Researcher: The target is a DUF3781 domain-containing protein from Loigolactobacillus backii, possibly just one domain of it, and the binder is a nanobody.

Target sequence: MLTQVTELGHCKGSEIKEYLQKKLSHISSLNSLKHEITNSVCYTLLVYNRINKKLKKAFTNHQIEDLVKACINDADSILKKGKNYYVNCSNPGISLTINANNYRVITANNLC

Starting nanobody: QVQLQESGGGLVQAGGSLRLSCAAAGRTLSRYAMGWFRQAPGKEREFVGTMRRFDGSTYYADSVKGRFIISRDNAKNTVYLQMNSLKPEDTAVYYCAAGAFSPTTAEWYAYWGQGTQVTVSS

Here is the predicted structure of the unmutated complex.
């Protein structure tokens, strides 16, 4: 969710339009990336146990896959850094690491 | 962001059937996993069943499996709990709940209805 308040009171009309177009483009790009990752994510057999261990939960494999999809679809940000996407979802406070080339879920961590 | 309201509770004889409704306002139910929970007097709230967010498949507690059926009507933005072969031990306040995904513990469901009473007499 974009929560940053920006100061538009001093901008000329063209600067305000450009600012709003950049905001809309970013939101559209994030939604497009969510769709791409959601349709492509995959899981190795070991990642289910790793995610449960990291989150200190006892979810079934199916519940883990649903959690991963929920975090991607509800993500506040998705950053590509090096070989990975880092998906940050403030509610429920989880970060996913996903390989950006083959979409393998690598791990999940509590954000706090 | 979504408001849930249960209805359809009441008094029913053992062996009977009852259908609960959970109507949603504010957001479409397809954006949520939809869970049903119940709480009998003096007991902790217990998971009944859930409909998964992304594929609509259902999962039930062992105590109700084969007797209860969750379904959804997208046109009415309503999820249902069909309760068949009711037993006195099914007597409880029934709650619908909405969350991002569908675990069996209440902490993962963010939105709740007010509850509806079901009483099964022998």
């Amino acid at each position: 969710m974009l929560t940053q308040v920006t100061e538009l009171g001093h901008c000329k009309g063209s600067e305000i339009k450009e600012y709003l177009q950049k905001k809309l483009s970013h939101i559209s790009s994030l939604n497009s990336l969510k769709h791409e990752i959601t349709n492509s994510v995959c899981y190795t057999l070991l990642v289910y146990n790793r995610i449960n261990k990291k989150l200190k939960k006892a979810f079934t494999n199916h519940q883990i896959e649903d959690l991963v999809k929920a975090c991607i679809n509800d993500a506040d940000s998705i950053l590509k850094k090096g070989k990975n996407y880092y998906v940050n979802c403030s509610n429920p406070g989880i970060s996913l690491t996903i390989n950006a080339n083959n979409y393998r879920v690598i791990t999940a961590n509590n954000l706090c | 962001q979504v408001q849930l309201q249960e209805s359809g509770g009441g008094l029913v004889q053992a062996g009977g059937s009852l259908r609960l409704s959970c109507a949603a306002a504010g957001r479409t139910l397809s954006r949520y996993a939809m869970g049903w929970f119940r709480q009998a007097p003096g007991k902790e709230r217990e998971f009944v069943g859930t409909m998964r967010r992304f594929d609509g498949s259902t999962y039930y507690a062992d105590s109700v499996k084969g007797r209860f059926i969750i379904s959804r009507d997208n046109a009415k933005n309503t999820v249902y709990l069909q309760m068949n072969s009711l037993k006195p031990e099914d007597t409880a306040v029934y709650y619908c709940a909405a969350g991002a995904f569908s675990p069996t513990t209440a902490e993962w469901y963010a939105y709740w209805g007010q509850g509806t009473q079901v009483t099964v007499s022998s």

Where do they meet?

Modeller: At a helical surface, from target His62 to Asp74, and neighbouring loops carrying Lys57, Phe59 and Pro92. The nanobody uses its CDR2 and CDR3 loops, and numbering is sequential along each chain. All structures and binding effects here are computed rather than measured, and may be mistaken.

Replacements are always in the binder, and the residues they touch are the target's. Each step modifies the incumbent, the best design so far, and is kept only if it does better.

Researcher: Rate Phe54 to Leu, Asp55 to Leu and Ala100 to Val: helps, hurts or neutral? In CDR2, Phe54 rests on Lys69, Ala70 and Asn73, while Asp55 has no steady partner. In CDR3, Ala100 grazes Ala70 and Asp74.

Modeller: Hurts badly, by prediction, and no reliable pose emerges. Leucine may cover the helix less well than a flat ring, though any of the three could be responsible.

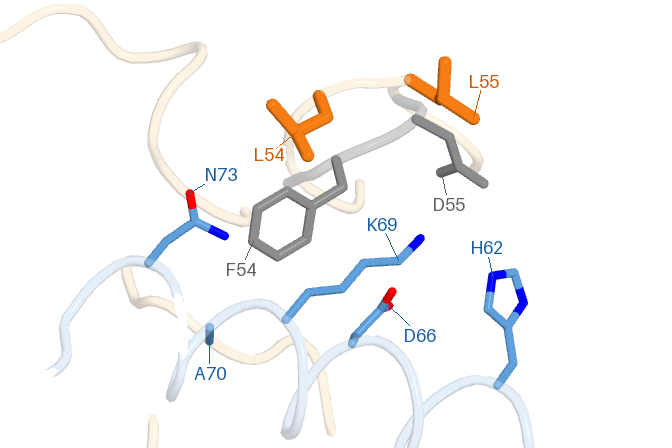
Phe54 to Leu and Asp55 to Leu, overlaid on the earlier pose near target His62, Lys69 and Ala70, with old side chains gray, new ones orange and target residues blue. Dashes in these pictures mark polar contacts in a single prediction; a bond that most other predictions lack is treated as absent in the text.

Researcher: Is binding lost with Arg53 to Pro, Ser57 to Asp and Glu107 to Ser? Arg53 forms a salt bridge with Asp74, and Glu107 another with target Lys57. Ser57 makes no lasting contact.

Modeller: Yes, predicted binding declines sharply, and the placement becomes uncertain. Removing both charge pairs is a plausible cause, and proline may also distort CDR2.

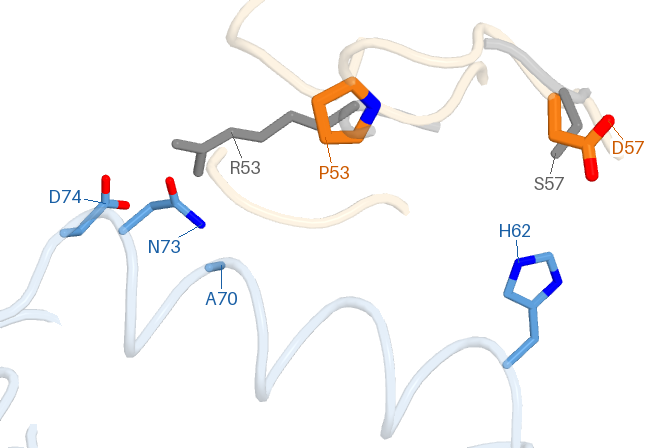
Arg53 to Pro and Ser57 to Asp, overlaid on the earlier pose near target His62 and Asp74.

Researcher: Suppose Arg52 to Ser, Ser57 to Leu and Tyr59 to Thr enter CDR2. What happens? Arg52 lies against His62, hydrogen-bonds to it and pairs with Asp66. The other two have no steady partners.

Modeller: Binding would likely improve, making this the incumbent. Ser52 hydrogen-bonds to Asp66, Leu57 packs against His62, and Thr59 stays free. Phe54 now reaches Asp66, and Asp55 hydrogen-bonds to His62, although it sits near Asp66's like charge. Shrinking the arginine may let its neighbours settle against the helix, outweighing the lost salt bridge.

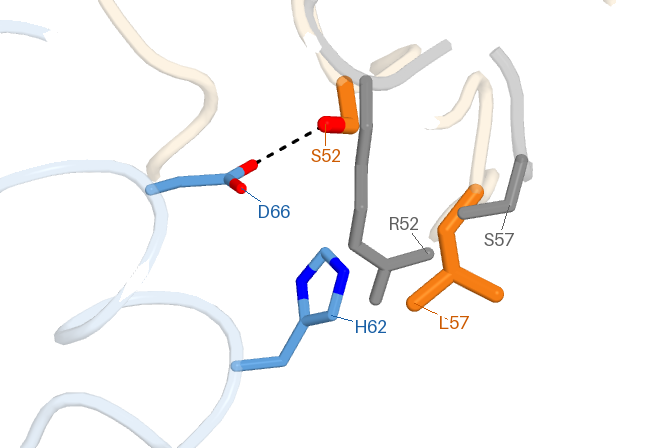
Arg52 to Ser and Ser57 to Leu beside target His62 and Asp66.

Researcher: How would you rate Gly99 to Ala, Ala106 to Thr and Ala110 to Lys? None of these CDR3 residues holds a steady contact.

Modeller: They help in the prediction, and all are carried forward. Lys110 only brushes Asn91 and the others still lack partners, so contacts explain little. Replacing a flexible glycine might steady the loop.

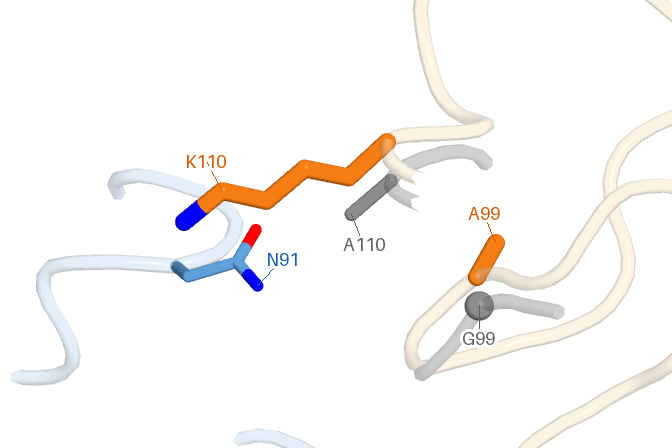
Ala110 to Lys and Gly99 to Ala, with target Asn91.

Researcher: Do Phe54 to Leu, Ser102 to Asn and Pro103 to Arg cost binding? Phe54 covers Asp66, Lys69 and Ala70. Ser102 hydrogen-bonds to Asp66 and, through backbone, to Gln63. Pro103 skims target Phe59 and Gln63.

Modeller: Yes, heavily in the model, which finds no dependable pose. Besides losing the ring, this puts larger side chains where CDR3 approaches the helix, possibly crowding it.

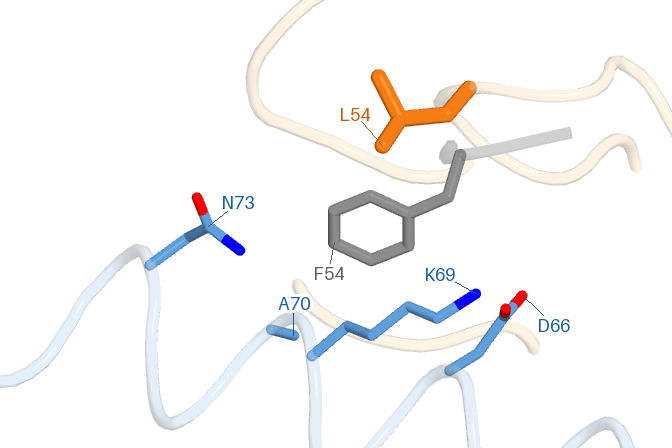
Phe54 to Leu, overlaid on the earlier pose near target Asp66, Lys69 and Ala70.

Researcher: What would follow from Phe54 to Tyr, Ser102 to Gly and Lys110 to Tyr? Phe54 lies on the helix, Ser102 bonds to Gln63 and Asp66, and Lys110 just reaches Asn91.

Modeller: Binding would probably weaken greatly, despite new contacts. Tyr54 lies against Asp66 and Lys69 and hydrogen-bonds to Asn73 and Ala70's backbone. Tyr110 packs against and bonds to Asn91, and Pro103 settles onto target Phe59. Gly102 keeps the Gln63 bond but loses Asp66. That loss or a looser loop may matter, and new hydrogen bonds need not repay the cost of displacing water.

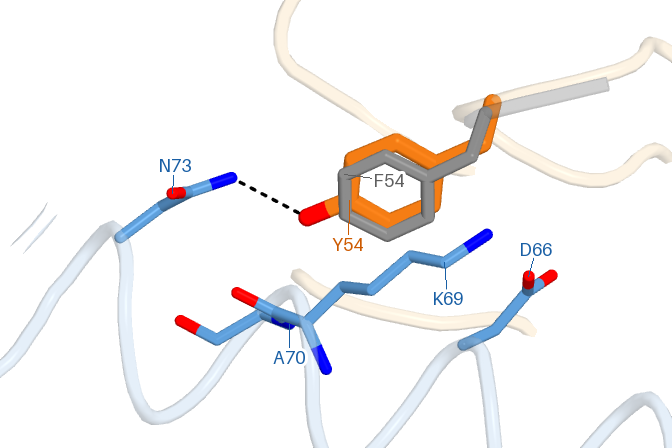
Phe54 to Tyr beside target Asp66, Lys69, Ala70 and Asn73.

Researcher: Rate Phe54 to Ile, Pro103 to Arg, Thr104 to Ile and Trp108 to Tyr. Phe54 sits on the helix, Pro103 and Thr104 graze Gln63, and Trp108 rests on target Lys57, Phe59 and Pro92.

Modeller: They hurt predicted binding severely, leaving no trustworthy pose. Two broad aromatic side chains shrink at once, which could weaken packing on both the helix and the loops.

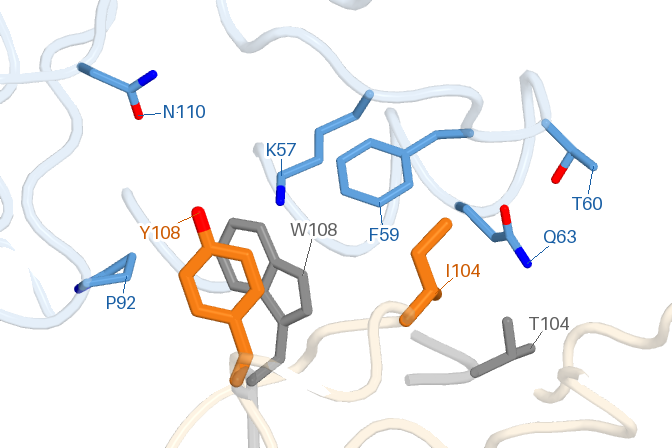
Trp108 to Tyr and Thr104 to Ile near target Lys57, Phe59, Gln63 and Pro92.

Researcher: Is binding lost with Ser52 to Thr, Ser102 to Thr and Pro103 to Glu? Both serines hydrogen-bond to Asp66, while Pro103 lightly touches target Phe59 and Gln63.

Modeller: Yes, it is predicted to fall steeply, with the pose unresolved. Threonine keeps the hydroxyl, but its extra methyl may not fit around Asp66. Glutamate also brings negative charge toward that acidic spot.

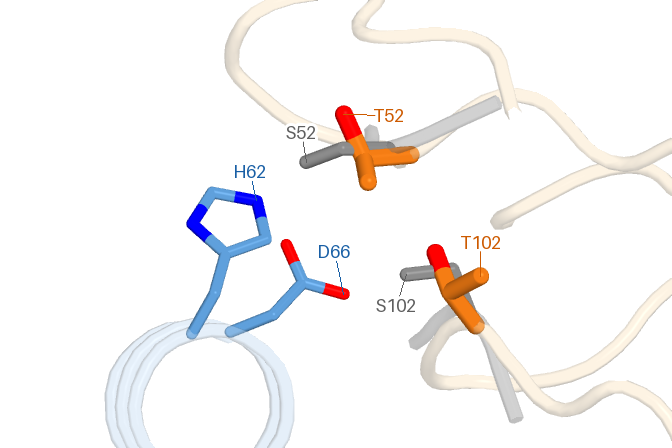
Ser102 to Thr and Ser52 to Thr beside target His62 and Asp66.

Researcher: Suppose we take Phe54 to Trp, Leu57 to Tyr and Phe101 to Tyr. Phe54 covers Asp66, Lys69 and Ala70, and Leu57 meets His62. In CDR3, Phe101 nestles against target Phe59, Asp66 and Leu67.

Modeller: Binding would probably be much weaker, and no convincing complex forms. All three side chains grow, and Tyr101 could push a hydroxyl into a largely oily patch.

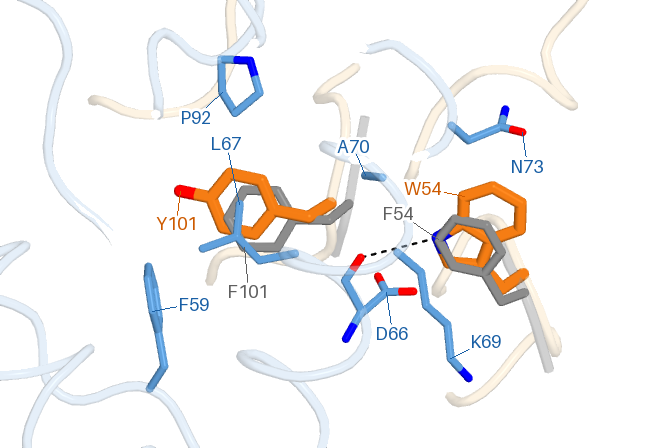
Phe101 to Tyr and Phe54 to Trp near target Phe59, Leu67, Lys69 and Ala70.

Researcher: Do Phe54 to Leu, Phe101 to Leu and Trp108 to Phe help or hurt? These rings cover, respectively, the Ala70 region, target Phe59 and Leu67, and the loops around Pro92.

Modeller: They hurt greatly in the prediction, and the docking is unreliable. Each side chain stays hydrophobic but gets smaller, suggesting that shape and area matter as well as oiliness.

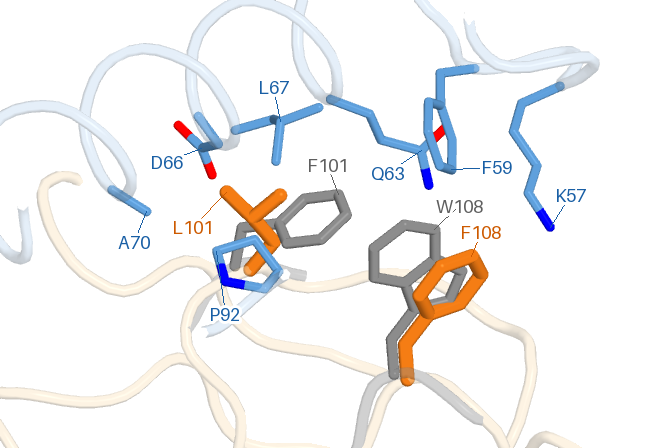
Phe101 to Leu and Trp108 to Phe, overlaid on the earlier pose near target Phe59, Leu67 and Pro92.

Researcher: Does binding drop with Ser52 to Lys, Arg53 to Asn and Phe54 to Ser? This stretch bonds to Asp66, pairs with Asp74 and packs around Ala70.

Modeller: Yes, expected binding drops a long way, without a settled pose. Lysine could in principle pair with Asp66, but a salt bridge and a ring disappear together, probably stripping CDR2 of much of its grip.

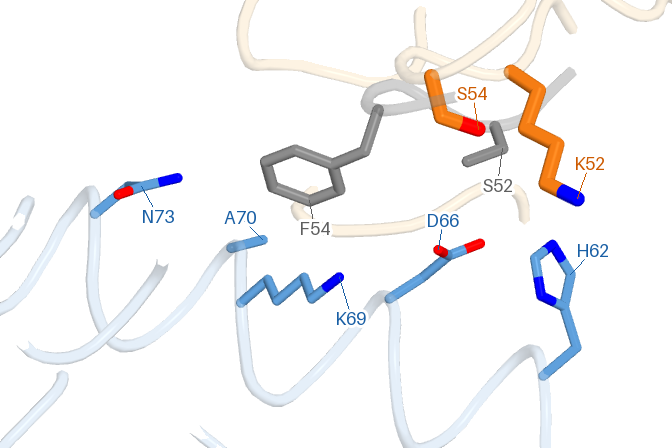
Phe54 to Ser and Ser52 to Lys near target Asp66, Lys69 and Ala70.

Researcher: What happens with Leu57 to Ile, Thr59 to Pro, Pro103 to Thr and Thr104 to Asp? Leu57 leans on His62 and Thr59 is free. Pro103 grazes target Phe59 and Gln63, and Thr104 grazes Gln63.

Modeller: Binding would likely improve, and this becomes the incumbent. Ile57 keeps His62, Pro59 has no partner, Thr103 still touches lightly, and Asp104 hydrogen-bonds to Gln63. Arg53 gains packing on Ala70, Phe54 trades Asp66 for Asn73, and Ser102's backbone bond moves from Gln63 to Asp66. Aspartate suits glutamine's amide, but the gain belongs to the four replacements together.

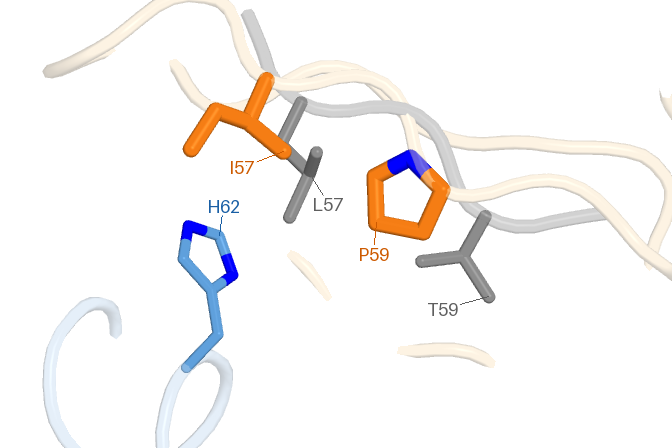
Leu57 to Ile and Thr59 to Pro, with target His62.

Researcher: Rate Ser52 to Arg, Thr103 to Pro and Lys110 to Ala, all returning to starting residues. Ser52 bonds to Asp66, Thr103 skims target Phe59 and Gln63, and Lys110 brushes Asn91.

Modeller: They hurt markedly by prediction, with no secure placement. All three were accommodated in the starting design, so context seems to matter. Perhaps arginine no longer fits beside the remodelled CDR2.

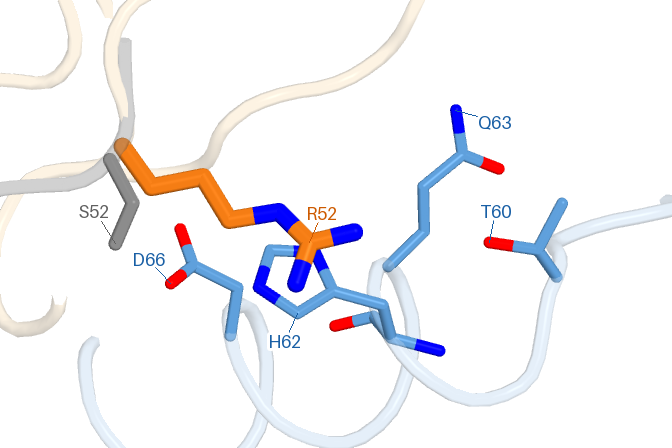
Ser52 to Arg, overlaid on the earlier pose near target His62 and Asp66.

Researcher: Is binding lost with Phe54 to Leu, Ser102 to Leu and Glu107 to Lys? Phe54 covers Lys69, Ala70 and Asn73, Ser102 bonds through backbone to Asp66, and Glu107 pairs with target Lys57.

Modeller: Yes, modelled binding declines drastically and the pose is in doubt. Reversing the charge would turn attraction to target Lys57 into repulsion, and neither leucine matches the shape it replaces.

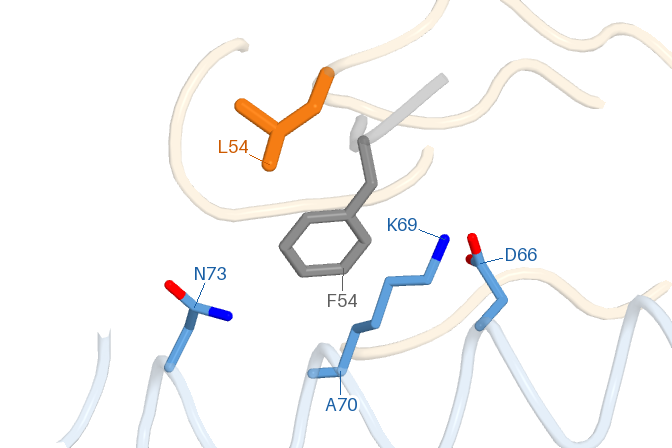
Phe54 to Leu, overlaid on the earlier pose near target Lys69, Ala70 and Asn73.

Researcher: Suppose Asp55 to Gly, Phe101 to Leu and Glu107 to Asp are introduced. Asp55 bonds to His62 near Asp66, Phe101 packs against target Phe59, Asp66 and Leu67, and Glu107 holds its salt bridge.

Modeller: Binding would probably weaken a great deal, and no clear pose remains. Glycine removes a possible repulsion but also a hydrogen bond. Leucine may underfill the patch, and the shorter acid may fall short of target Lys57.

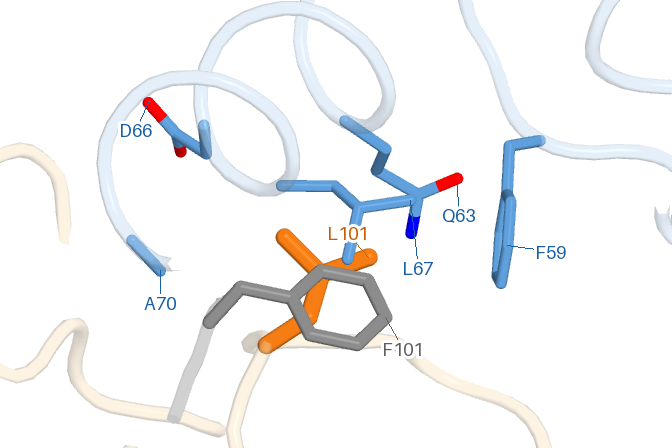
Phe101 to Leu beside target Phe59, Asp66 and Leu67.

Researcher: How do you rate Phe54 to Gln, Ile57 to Ser, Ser102 to Arg and Lys110 to Ser? In order, they currently meet the Ala70 region, His62, Asp66 and, faintly, Asn91.

Modeller: As very harmful in the prediction, which cannot place the binder reliably. Two hydrophobic contacts turn polar, and arginine may be too bulky for serine's spot, however attractive Asp66's charge.

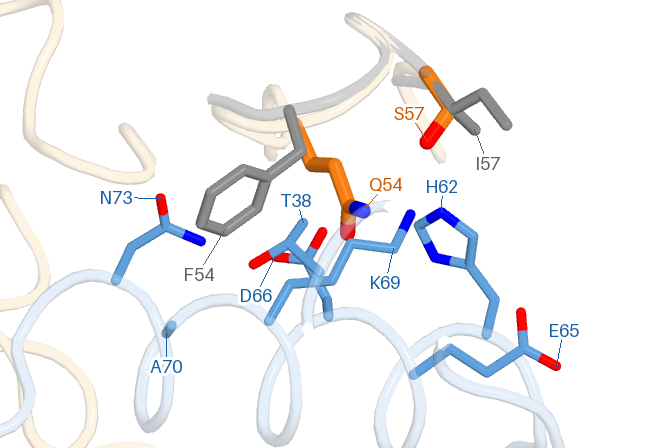
Phe54 to Gln and Ile57 to Ser, overlaid on the earlier pose near target His62, Lys69 and Ala70.

Researcher: Does binding suffer with Phe54 to Trp, Phe101 to Asn, Asp104 to Asn and Glu107 to Tyr? The phenylalanines pack around Ala70 and Leu67, Asp104 bonds to Gln63, and Glu107 pairs with target Lys57.

Modeller: Yes, predicted binding falls far, with no credible pose. Asparagine is a poor cover for target Phe59 and Leu67, and tyrosine cannot form the salt bridge, so several losses may add up.

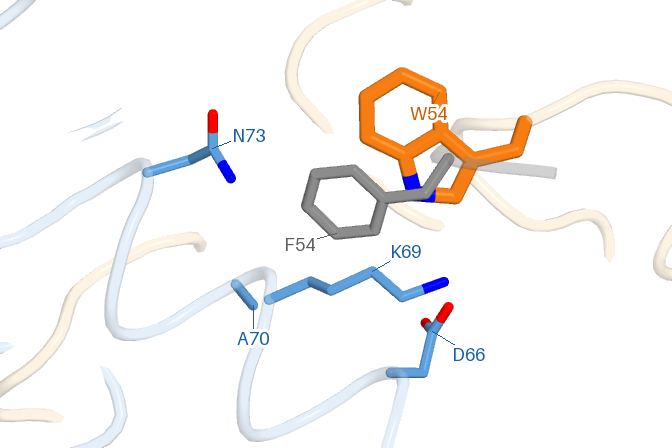
Phe54 to Trp, overlaid on the earlier pose near target Lys69, Ala70 and Asn73.

Researcher: What would Phe54 to Met, Asp55 to Ile, Phe101 to Leu and Asp104 to Asn do? Both rings lie against the helix, while the aspartates bond to His62 and Gln63.

Modeller: Binding would probably weaken substantially, and the arrangement is uncertain. Methionine and leucine lack flat aromatic faces, and isoleucine's side chain cannot hydrogen-bond to His62. Which matters most is unresolved.

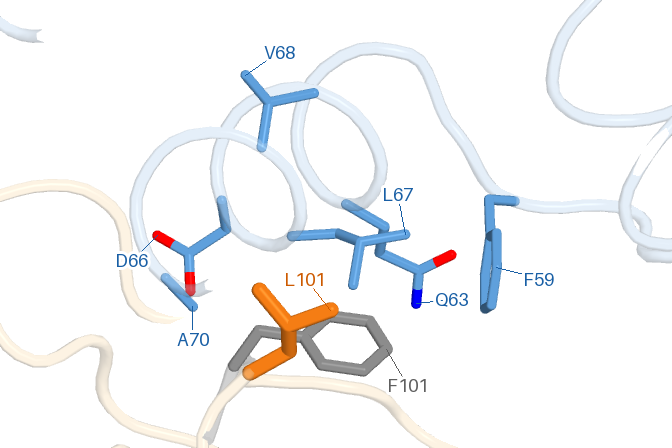
Phe101 to Leu, overlaid on the earlier pose near target Phe59, Asp66 and Leu67.

Researcher: Which design comes out best?

Modeller: The incumbent carrying Ser52, Ile57, Pro59, Ala99, Thr103, Asp104, Thr106 and Lys110. Its predicted binding is far better than the starting design's, and its interface is modelled with confidence.

Final sequence: QVQLQESGGGLVQAGGSLRLSCAAAGRTLSRYAMGWFRQAPGKEREFVGTMSRFDGITPYADSVKGRFIISRDNAKNTVYLQMNSLKPEDTAVYYCAAAAFSTDTTEWYKYWGQGTQVTVSS

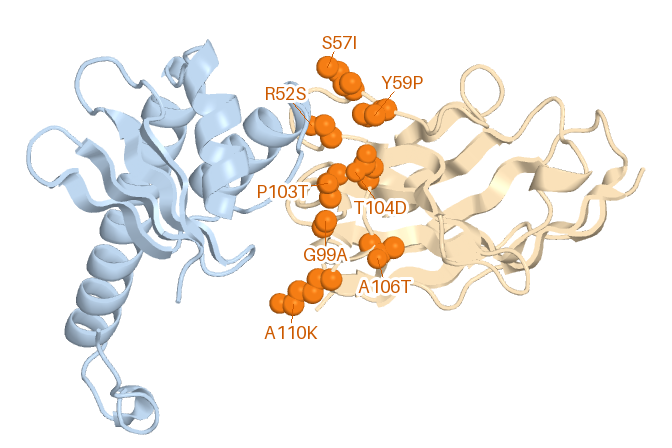
The final complex, with the target pale blue, the binder pale orange and side chains that differ from the start as orange spheres.

Researcher: So what does this target want from a binder?

Modeller: The predictions favor three aromatic anchors: Phe54 on target Lys69, Ala70 and Asn73; Phe101 on target Phe59, Asp66 and Leu67; and Trp108 on target Lys57, Phe59 and Pro92. Salt bridges flank them, from Arg53 to target Asp74 and from Glu107 to target Lys57.

Around target Asp66, they favor small serines at binder positions 52 and 102. Target His62 takes a branched hydrophobic residue at 57 and a hydrogen bond from Asp55, while target Gln63 takes one from Asp104.

They argue against resizing the rings or making them polar, disrupting the charge pairs, and crowding Asp66. Since replacements always come in groups, these preferences are inferences, but every predicted gain keeps the three anchors and both salt bridges while adjusting the residues around them.